Mutations in an antibody Fv modelled against a DUF3618 domain-containing protein

The antibody covered two helical stretches of its target and the short loop between them, a surface of small hydrophobic side chains, glycines and several arginines. The target was a DUF3618 domain-containing protein from a Nocardioidaceae bacterium, possibly one domain of a longer protein. All structures and changes in binding described here were computed, and none was measured.

Target sequence: MTDSVEAELRAQLRESSRKVREVVDSAKAAHQPGGLRSALREAVQRRETAQHQLDRHLRSHRATPRMGG

Starting Fv: VH: QVQLQQPGAELVKPGASVKLSCKASGYTFANYYINWVKQRPGQGLEWIGNIFPAFGSTHYNEKFKNKATLTVDTSSSTAYMQLSSLTSDDSAVYYCANQLDVPAYWGQGTLVTVSA VL: DIVMTQAAPSVPVTPGESVSISCRSSKSLLNSNGNTYLYWFLQRPGQSPQLLIYRVSNRFSGVPDRFSGSGSGTAFTLRISRVEAEDVGVYYCLQDVNDPFTFGAGTKLELK

Predicted structure:
């Protein structure tokens, strides 16, 4: 199987996870961590969205045969 | 609904250590800082530090860095604070509070009483 | 450390009155991103602190509109219009723009 939707969703999850780590690392190093609060919220929300989309896709993929091209 | 559950009280002896727990539910534990805050009886609030559970990244108030150790167990959605070398000055209520953007949800606090 | 000063340790009030509670910081709470990181909490007797206001003037979800925040830089005010009995407790300001995060000493709102 080459489910290109699944592969793309997993890539989005990896990138959003990397961004969360980047913001957390920056907040730890910063003298003014307050400035990174909005960035962290946005990064976490993107990761949670990516995770939700992947979970929904995997449930649909198991219940619904792949639609053919 | 977001909840942070803390034990109500701990009675400990001077010189000992205590490990306080904060069990989270209703949100993605790994993605929110857990702050710890001290309040002596009838007094104000002091920030001890925080931890980001996904990475175990900690930040401590310098005042408490030799007193408190923050850890997490992400598999049980539980944050911990260990207080070492307890003295009467450590007798207080200790709160945990989550924070992604704002420190919105707080536990009910654990009263630590250090008594011989 | 940024020192947060609440000059009034207590404020007596009659239900239905409006009151203001002041908080001052030893340094500006304005970040280079344009946000000012000042919060207000209420701690009712026997309860944990509850968030009322974040970033100076934004009410947290479920907080009545009789609570409002204002200020800039180093001087901030929490206003409570038409005080109710449930508003009794200690009000704390907090900054988290710089480590360590610091609270004011609190202002106790008491009914006359």
């Amino acid at each position: 199987m080459t489910d290109s939707v699944e592969a793309e969703l997993r890539a989005q999850l990896r990138e959003s996870s990397r961004k969360v780590r980047e913001v957390v690392d920056s907040a730890k190093a910063a003298h003014q961590p307050g400035g990174l609060r909005s960035a962290l919220r946005e990064a976490v929300q993107r990761r949670e969205t990516a995770q939700h989309q992947l979970d929904r896709h995997l449930r649909s993929h198991r219940a619904t045969p792949r639609m053919g091209g | 609904q977001v909840q942070l559950q803390q034990p109500g009280a701990e009675l400990v002896k001077p010189g000992a250590s205590v490990k306080l727990s904060c069990k989270a539910s209703g949100y993605t534990f790994a993605n929110y800082y857990i702050n710890w805050v001290k309040q002596r009886p009838g007094q104000g609030l002091e920030w001890i530090g925080n931890i980001f559970p996904a990475f175990g990244s900690t930040h401590y108030n310098e005042k408490f860095k030799n007193k408190a150790t923050l850890t997490v167990d992400t598999s049980s959605s539980t944050a911990y604070m260990q207080l070492s070398s307890l003295t009467s000055d450590d007798s207080a209520v200790y709160y945990c509070a989550n924070q992604l953007d704002v420190p919105a949800y707080w536990g009910q606090g654990t009263l630590v009483t250090v008594s011989a | 450390d940024i020192v947060m000063t609440q000059a009034a340790p207590s404020v007596p009030v009659t239900p239905g009155e409006s009151v203001s509670i002041s908080c001052r910081s030893s340094k500006s709470l304005l970040n280079s991103n344009g946000n000012t990181y000042l919060y207000w909490f209420l701690q009712r007797p026997g309860q944990s602190p509850q968030l009322l206001i974040y970033r100076v003037s934004n009410r947290f979800s479920g907080v009545p509109d009789r609570f409002s925040g204002s200020g800039s830089g180093t001087a901030f005010t929490l206003r409570i219009s038409r005080v109710e009995a449930e508003d009794v407790g200690v009000y704390y300001c907090l900054q988290d723009v710089n480590d360590p995060f610091t609270f004011g000493a609190g202002t106790k709102l008491e009914l006359k």

Numbering runs sequentially along each chain. Antibody residues are marked heavy or light, and unmarked residues belong to the target. At the start, the heavy chain lay over V20, V24, L40 and V44, while the light chain met P33, G34, G35 and R37. Each trial was made from and compared with the reference, the best design up to that point.

Trial 1 introduced heavy S57A in CDR-H2, where the serine grazed V24. The variant scored below the reference and could not be placed reliably on the target. So marginal a contact did not explain the loss.

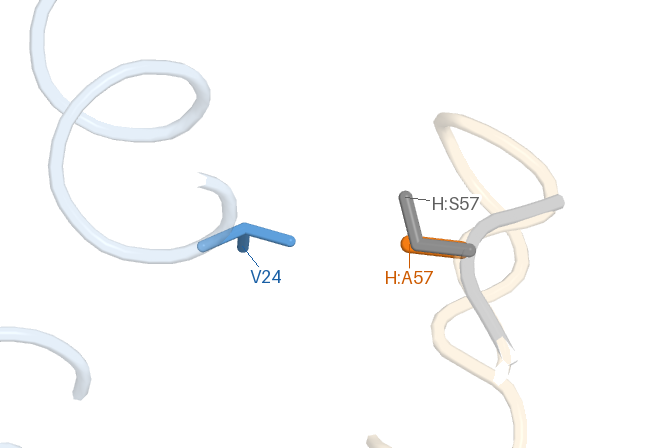
Heavy S57A beside V24, with the old side chain in gray, the new one in orange and target residues in blue. Dashes in these pictures mark polar contacts in a single prediction; the discussion ignores those that don't recur across predictions.

Trial 2 combined heavy D101W in CDR-H3 with light D96S in CDR-L3. The first aspartate had rested against R41, and the second had formed a salt bridge with R37. Predicted binding was much weaker, with no dependable pose. Removing negative charge opposite these arginines was a plausible cause, although the mutations were not tested separately.

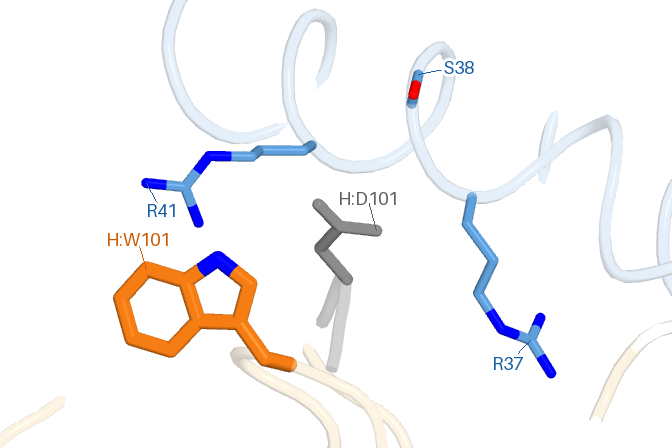
Heavy D101W overlaid on the reference pose, with R37, S38 and R41.

In trial 3, heavy F52W enlarged a CDR-H2 ring that contacted V20, V24 and L40. The result was far inferior by the score, and its binding mode was uncertain. Tryptophan may have fitted this hydrophobic patch less well than phenylalanine.

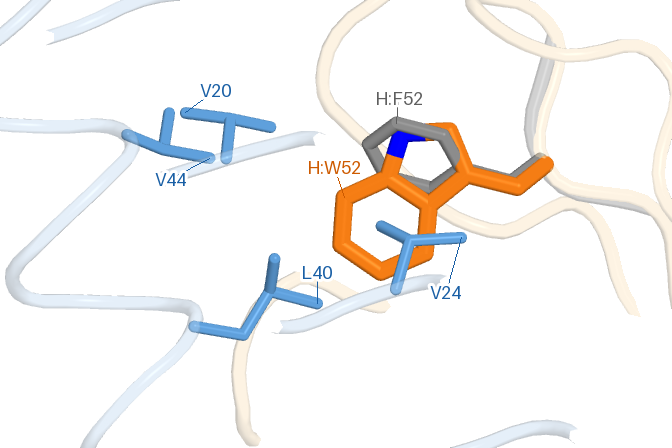
Heavy F52W overlaid on the reference pose, with V20, V24, L40 and V44.

Trial 4 paired heavy Y33H, at a CDR-H1 tyrosine lying against L40, with heavy F52L, at the ring over V20, V24 and L40. Together they were predicted to diminish binding sharply, and no reliable pose emerged. Both replacements were smaller and histidine is polar, so coverage of the patch probably suffered.

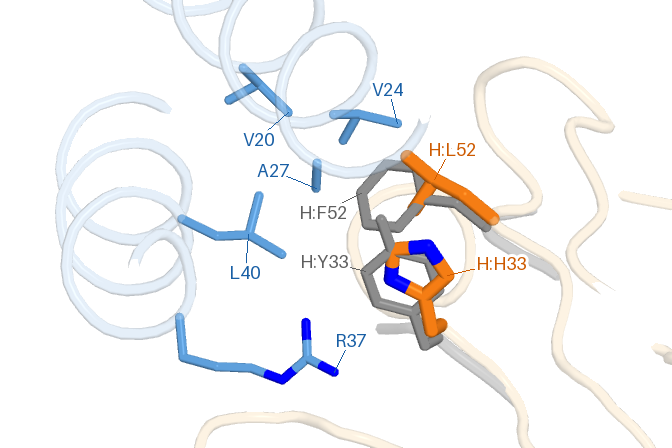
Heavy Y33H and F52L overlaid on the reference pose, with V20, V24 and L40.

Heavy Y33K and heavy F55L made up trial 5. The tyrosine had contacted L40, and the CDR-H2 phenylalanine had covered V20, R21 and V24. This variant scored far below the reference and lacked a trustworthy pose. A lysine between hydrophobic L40 and positive R37 would be unfavorable, though its share of the loss was unknown.

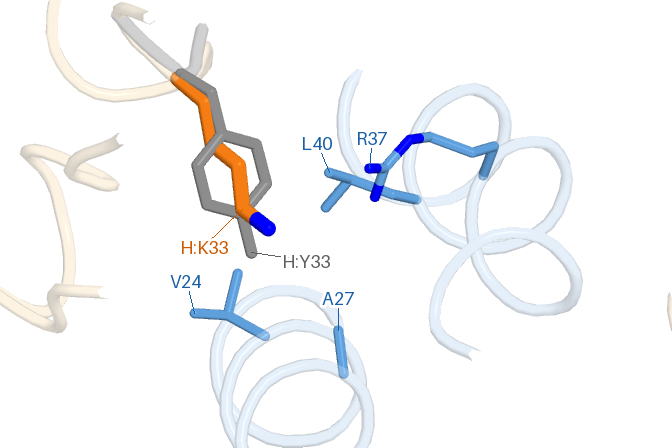
Heavy Y33K overlaid on the reference pose, with V24, R37 and L40.

Trial 6 tested heavy D101K, next to R41, with light D99H, at a CDR-L3 aspartate touching P33. Predicted binding became much weaker, and the complex could not be modelled with confidence. The lysine may have been repelled by R41, but the histidine could also have contributed.

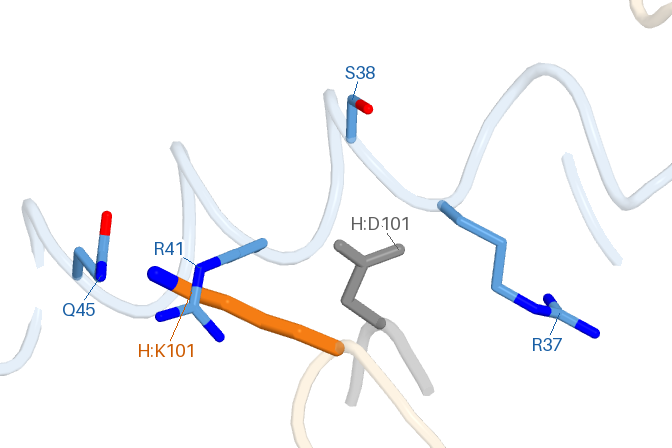
Heavy D101K overlaid on the reference pose, with R37, R41 and Q45.

Trial 7 made light V97S in CDR-L3, where the valine's backbone was hydrogen-bonded to that of G34. The variant was superior by the score and became the reference. Serine kept the same bond, so the contacts offered no explanation; a small polar side chain may simply have suited the loop.

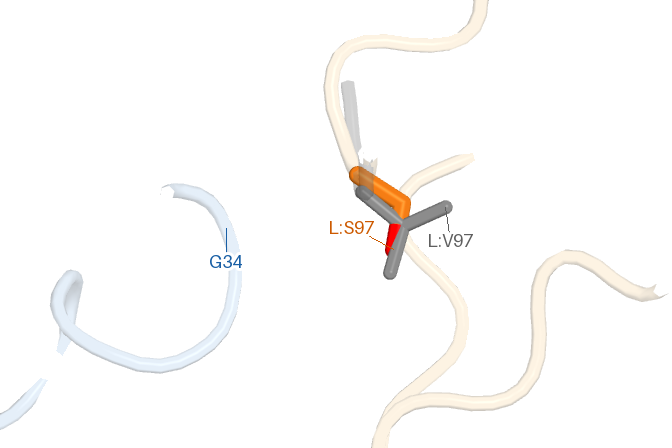
Light V97S beside G34.

In trial 8, heavy N31Y replaced a CDR-H1 asparagine that touched V44 and hydrogen-bonded to E48. It was predicted to diminish binding. The antibody adopted a different pose, with the tyrosine against V24 and bonded to D25. In this background, the larger residue apparently did not support the original arrangement.

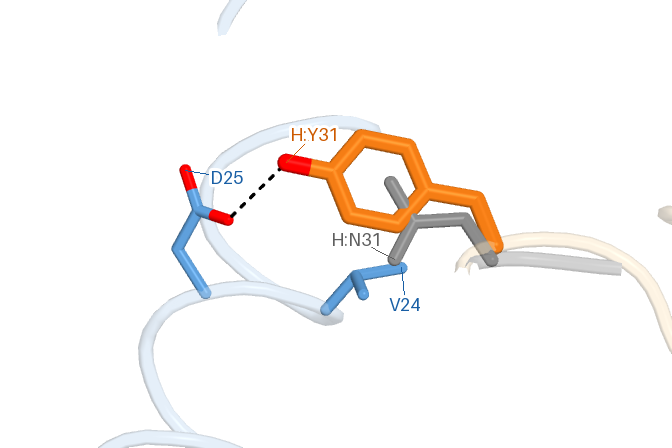
Heavy N31Y with V24 and D25, the reference laid onto the variant's pose.

Trial 9 joined heavy Y33G to heavy F52L, at rings then touching L40 and the V20/V24 pair, respectively. The pair was far inferior by the score and gave no credible pose. Glycine removed a side chain altogether, and with leucine it probably left the patch poorly filled.

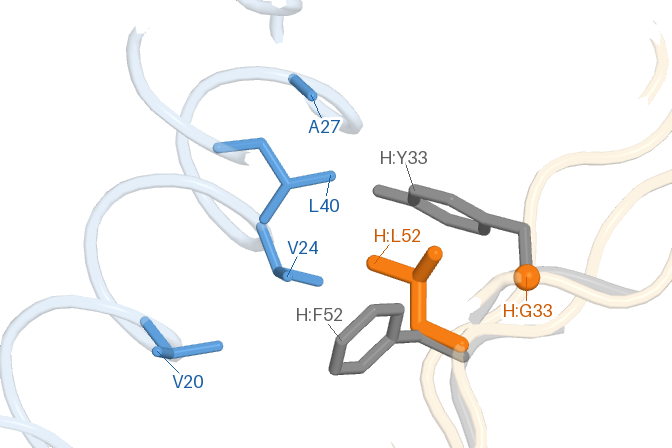
Heavy Y33G and F52L overlaid on the reference pose, with V20, V24 and L40.

Trial 10 shortened the side chain covering V20, R21 and V24 through heavy F55V. The score was essentially unchanged, and the reference was retained. Valine held R21 and V24 but no longer reached V20, and heavy L100 lost its contact with R41. A smaller hydrophobic group therefore seemed sufficient here.

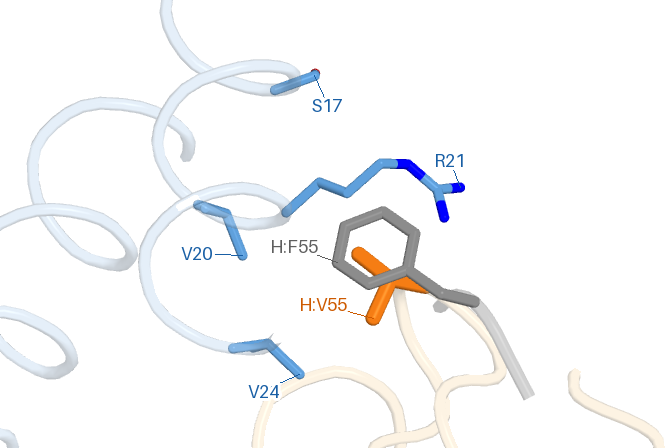
Heavy F55V with S17, V20, R21 and V24.

Trial 11 combined heavy L100Y with light F101I. The CDR-H3 leucine had nestled against L40, R41 and V44, while the CDR-L3 phenylalanine only brushed P33 and R37. Predicted binding was weaker. In a changed pose, the tyrosine lay against R46 and hydrogen-bonded to it, and the isoleucine grazed R56 and R59. Tyrosine may have been too bulky for the leucine's site, though either mutation could have caused the move.

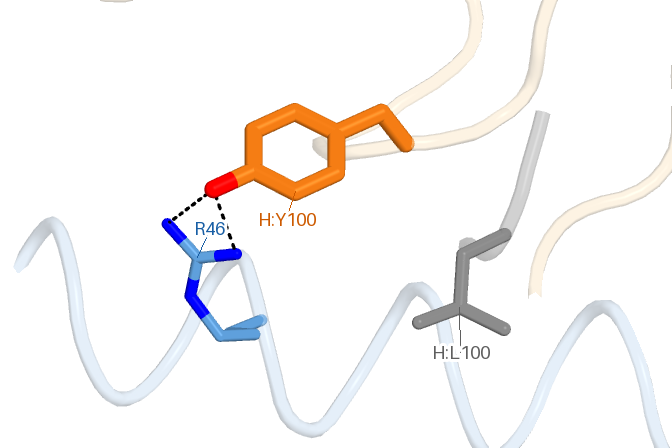
Heavy L100Y with R46, the reference laid onto the variant's pose.

In trial 12, heavy S57E and light Y39Q (CDR-L1) altered residues in faint contact with V24 and R37, respectively. The variant scored below the reference. Its pose differed, leaving the glutamate just within reach of P33 and the glutamine without a consistent partner. The original contacts were too slight to explain this.

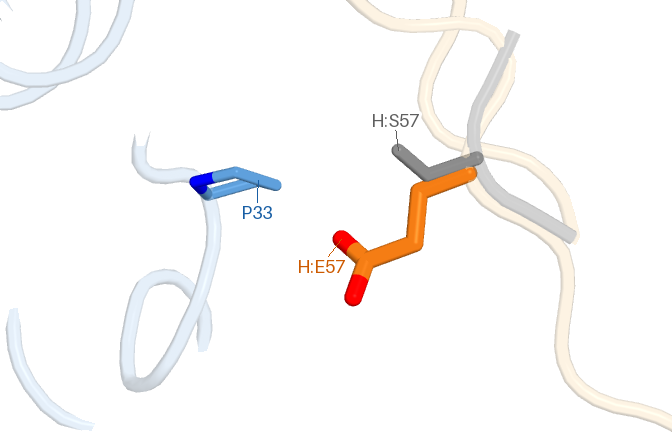
Heavy S57E with P33, the reference laid onto the variant's pose.

Heavy F55E, in trial 13, put an acid in place of the ring over V20, R21 and V24. It was predicted to diminish binding greatly, and the pose was unresolved. Given the tolerance for valine, the position seemed to need hydrophobic contact more than a charge to pair with R21.

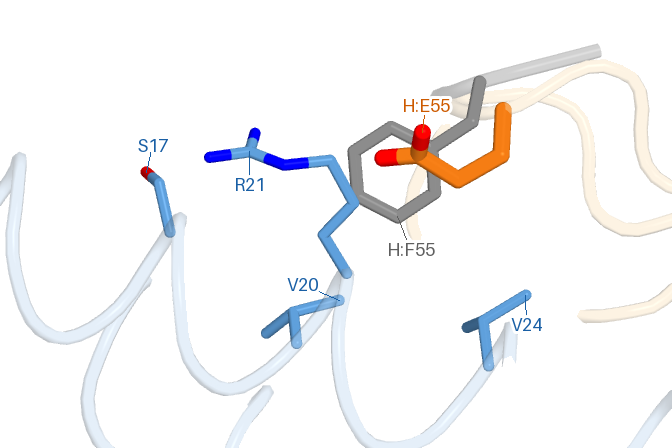
Heavy F55E with S17, V20, R21 and V24.

Trial 14 changed the same ring through heavy F55N and added light N98Q, at a CDR-L3 asparagine hydrogen-bonded to Q32. Predicted binding was much weaker, without a reliable pose. This was consistent with polar residues being unsuitable at heavy 55, although the glutamine's effect was not isolated.

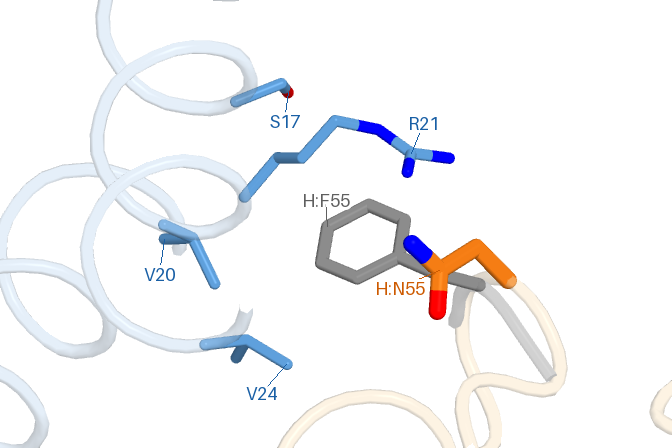
Heavy F55N overlaid on the reference pose, with V20, R21 and V24.

Trial 15 introduced light Y37L in CDR-L1. The tyrosine had lain against G34 and R37 and hydrogen-bonded to the G34 backbone. The variant scored far above the reference and replaced it. Leucine still touched both residues, while light N31 took over the bond to G34 and contacted G35, and light Y39 bonded to R37. The smaller side chain probably let its neighbors settle closer to the target.

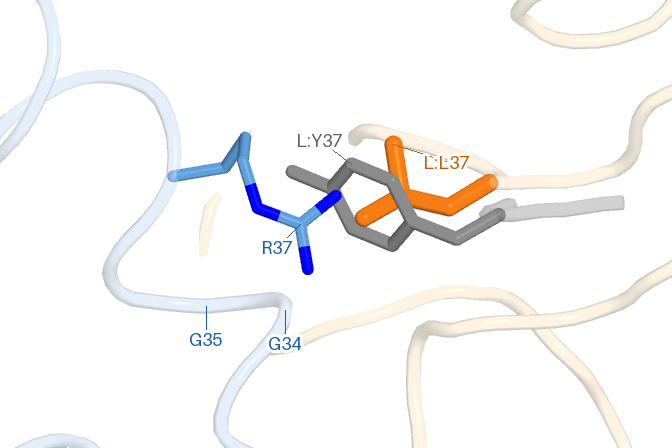
Light Y37L with G34, G35 and R37.

Trial 16 combined heavy N31Y with light D99W. The asparagine had touched V44 and bonded to E48; the aspartate had touched P33 and shared a backbone hydrogen bond with H31. The pair was predicted to boost binding and was carried forward. The tyrosine lay against V20, V44 and R47 and bonded to R47, while heavy T28 picked up E48. The tryptophan contacted P33 and bonded to the backbones of A27 and A30. Hydrogen bonds were lost from light N31 to G34, and from light Y39 and the heavy D101 backbone to R37. Broader packing plausibly outweighed these losses, but neither mutation could be credited alone, especially as heavy N31Y had scored lower in an earlier background.

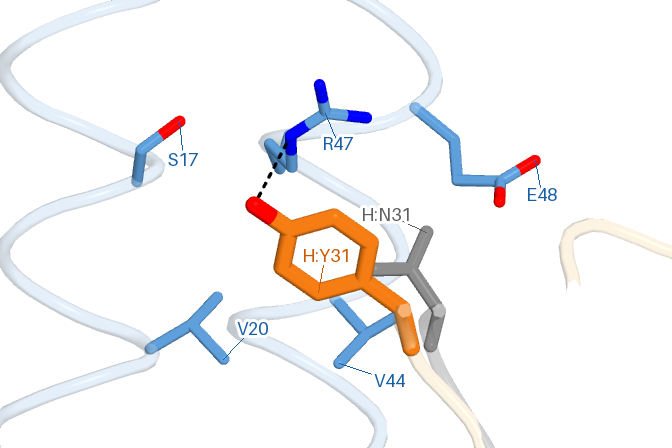
Heavy N31Y with V20, V44, R47 and E48.

Trial 17 brought together heavy F52W, over V20, V24 and L40, and heavy S57E, at a serine skimming V24 and K28. The result was far inferior by the score. Glutamate reached K28, and tryptophan kept V24 and L40 but lost V20. Heavy Y33 also lost L40, heavy F55 lost V20, and heavy T58 lost its backbone bond to K28. Together with trial 3, this suggested that the larger ring disturbed the surrounding packing.

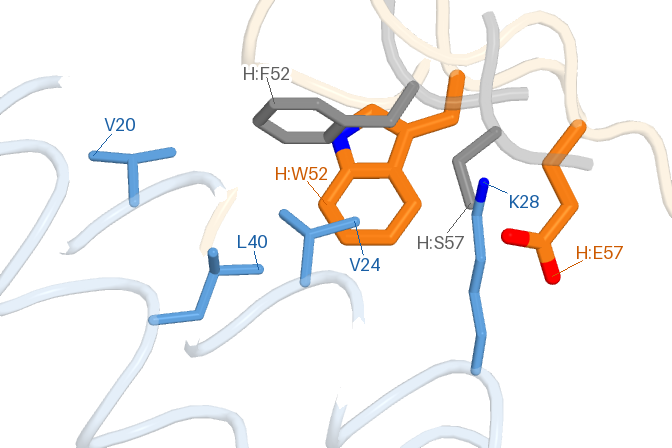
Heavy F52W and S57E with V20, V24, K28 and L40.

In trial 18, light N98V removed an asparagine hydrogen-bonded to H31 and Q32. Predicted binding was about the same, and the mutation was not kept. Valine rested against Q32, and light N31 regained its bond to G34, which may have offset the lost bonds.

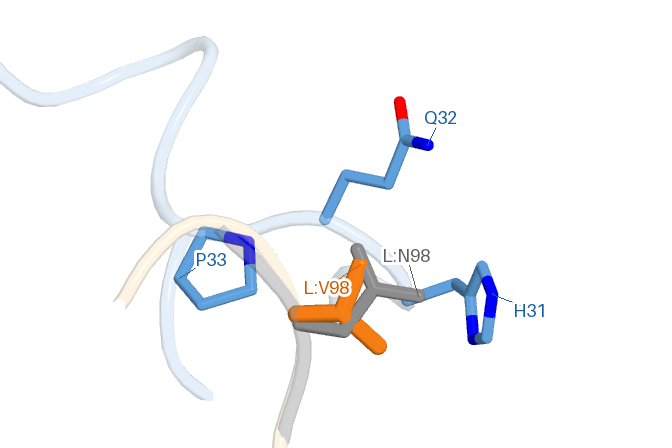
Light N98V with H31, Q32 and P33.

The best design was that of trial 16, carrying heavy N31Y and light Y37L, V97S and D99W. It scored far above the starting design, and its interface was modelled with confidence.

Final Fv: VH: QVQLQQPGAELVKPGASVKLSCKASGYTFAYYYINWVKQRPGQGLEWIGNIFPAFGSTHYNEKFKNKATLTVDTSSSTAYMQLSSLTSDDSAVYYCANQLDVPAYWGQGTLVTVSA VL: DIVMTQAAPSVPVTPGESVSISCRSSKSLLNSNGNTLLYWFLQRPGQSPQLLIYRVSNRFSGVPDRFSGSGSGTAFTLRISRVEAEDVGVYYCLQDSNWPFTFGAGTKLELK

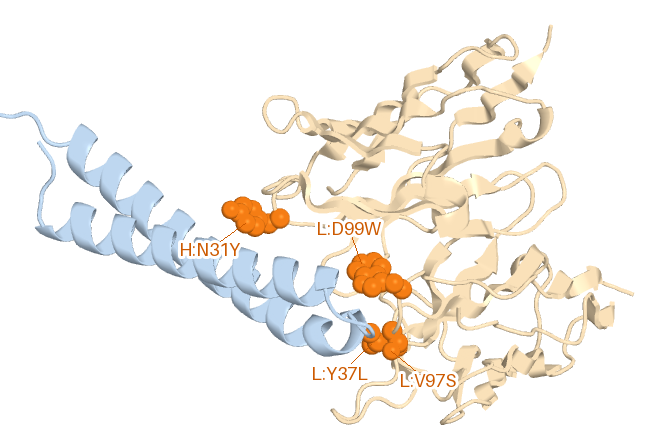
The final complex, with the target in pale blue, the antibody in pale orange and side chains differing from the start as orange spheres.

The predictions favored a close hydrophobic fit over V20, V24, L40 and V44, supplied by heavy Y33, F52, F55 and L100, with valine also tolerated at heavy 55. They favored keeping the acids heavy D101 and light D96 opposite R41 and R37, although these were only changed alongside other residues. Near G34, the preferred residues were a compact leucine at light 37 and serine at light 97. Aromatic residues at heavy 31 and light 99, able to both pack and hydrogen-bond, were favored together in that background. The changes to avoid were tryptophan at heavy 52 and glutamate at heavy 55 and, less certainly, other polar groups on the hydrophobic patch, loss of the heavy 33 ring, extra bulk at heavy 100 and positive charge facing the arginines.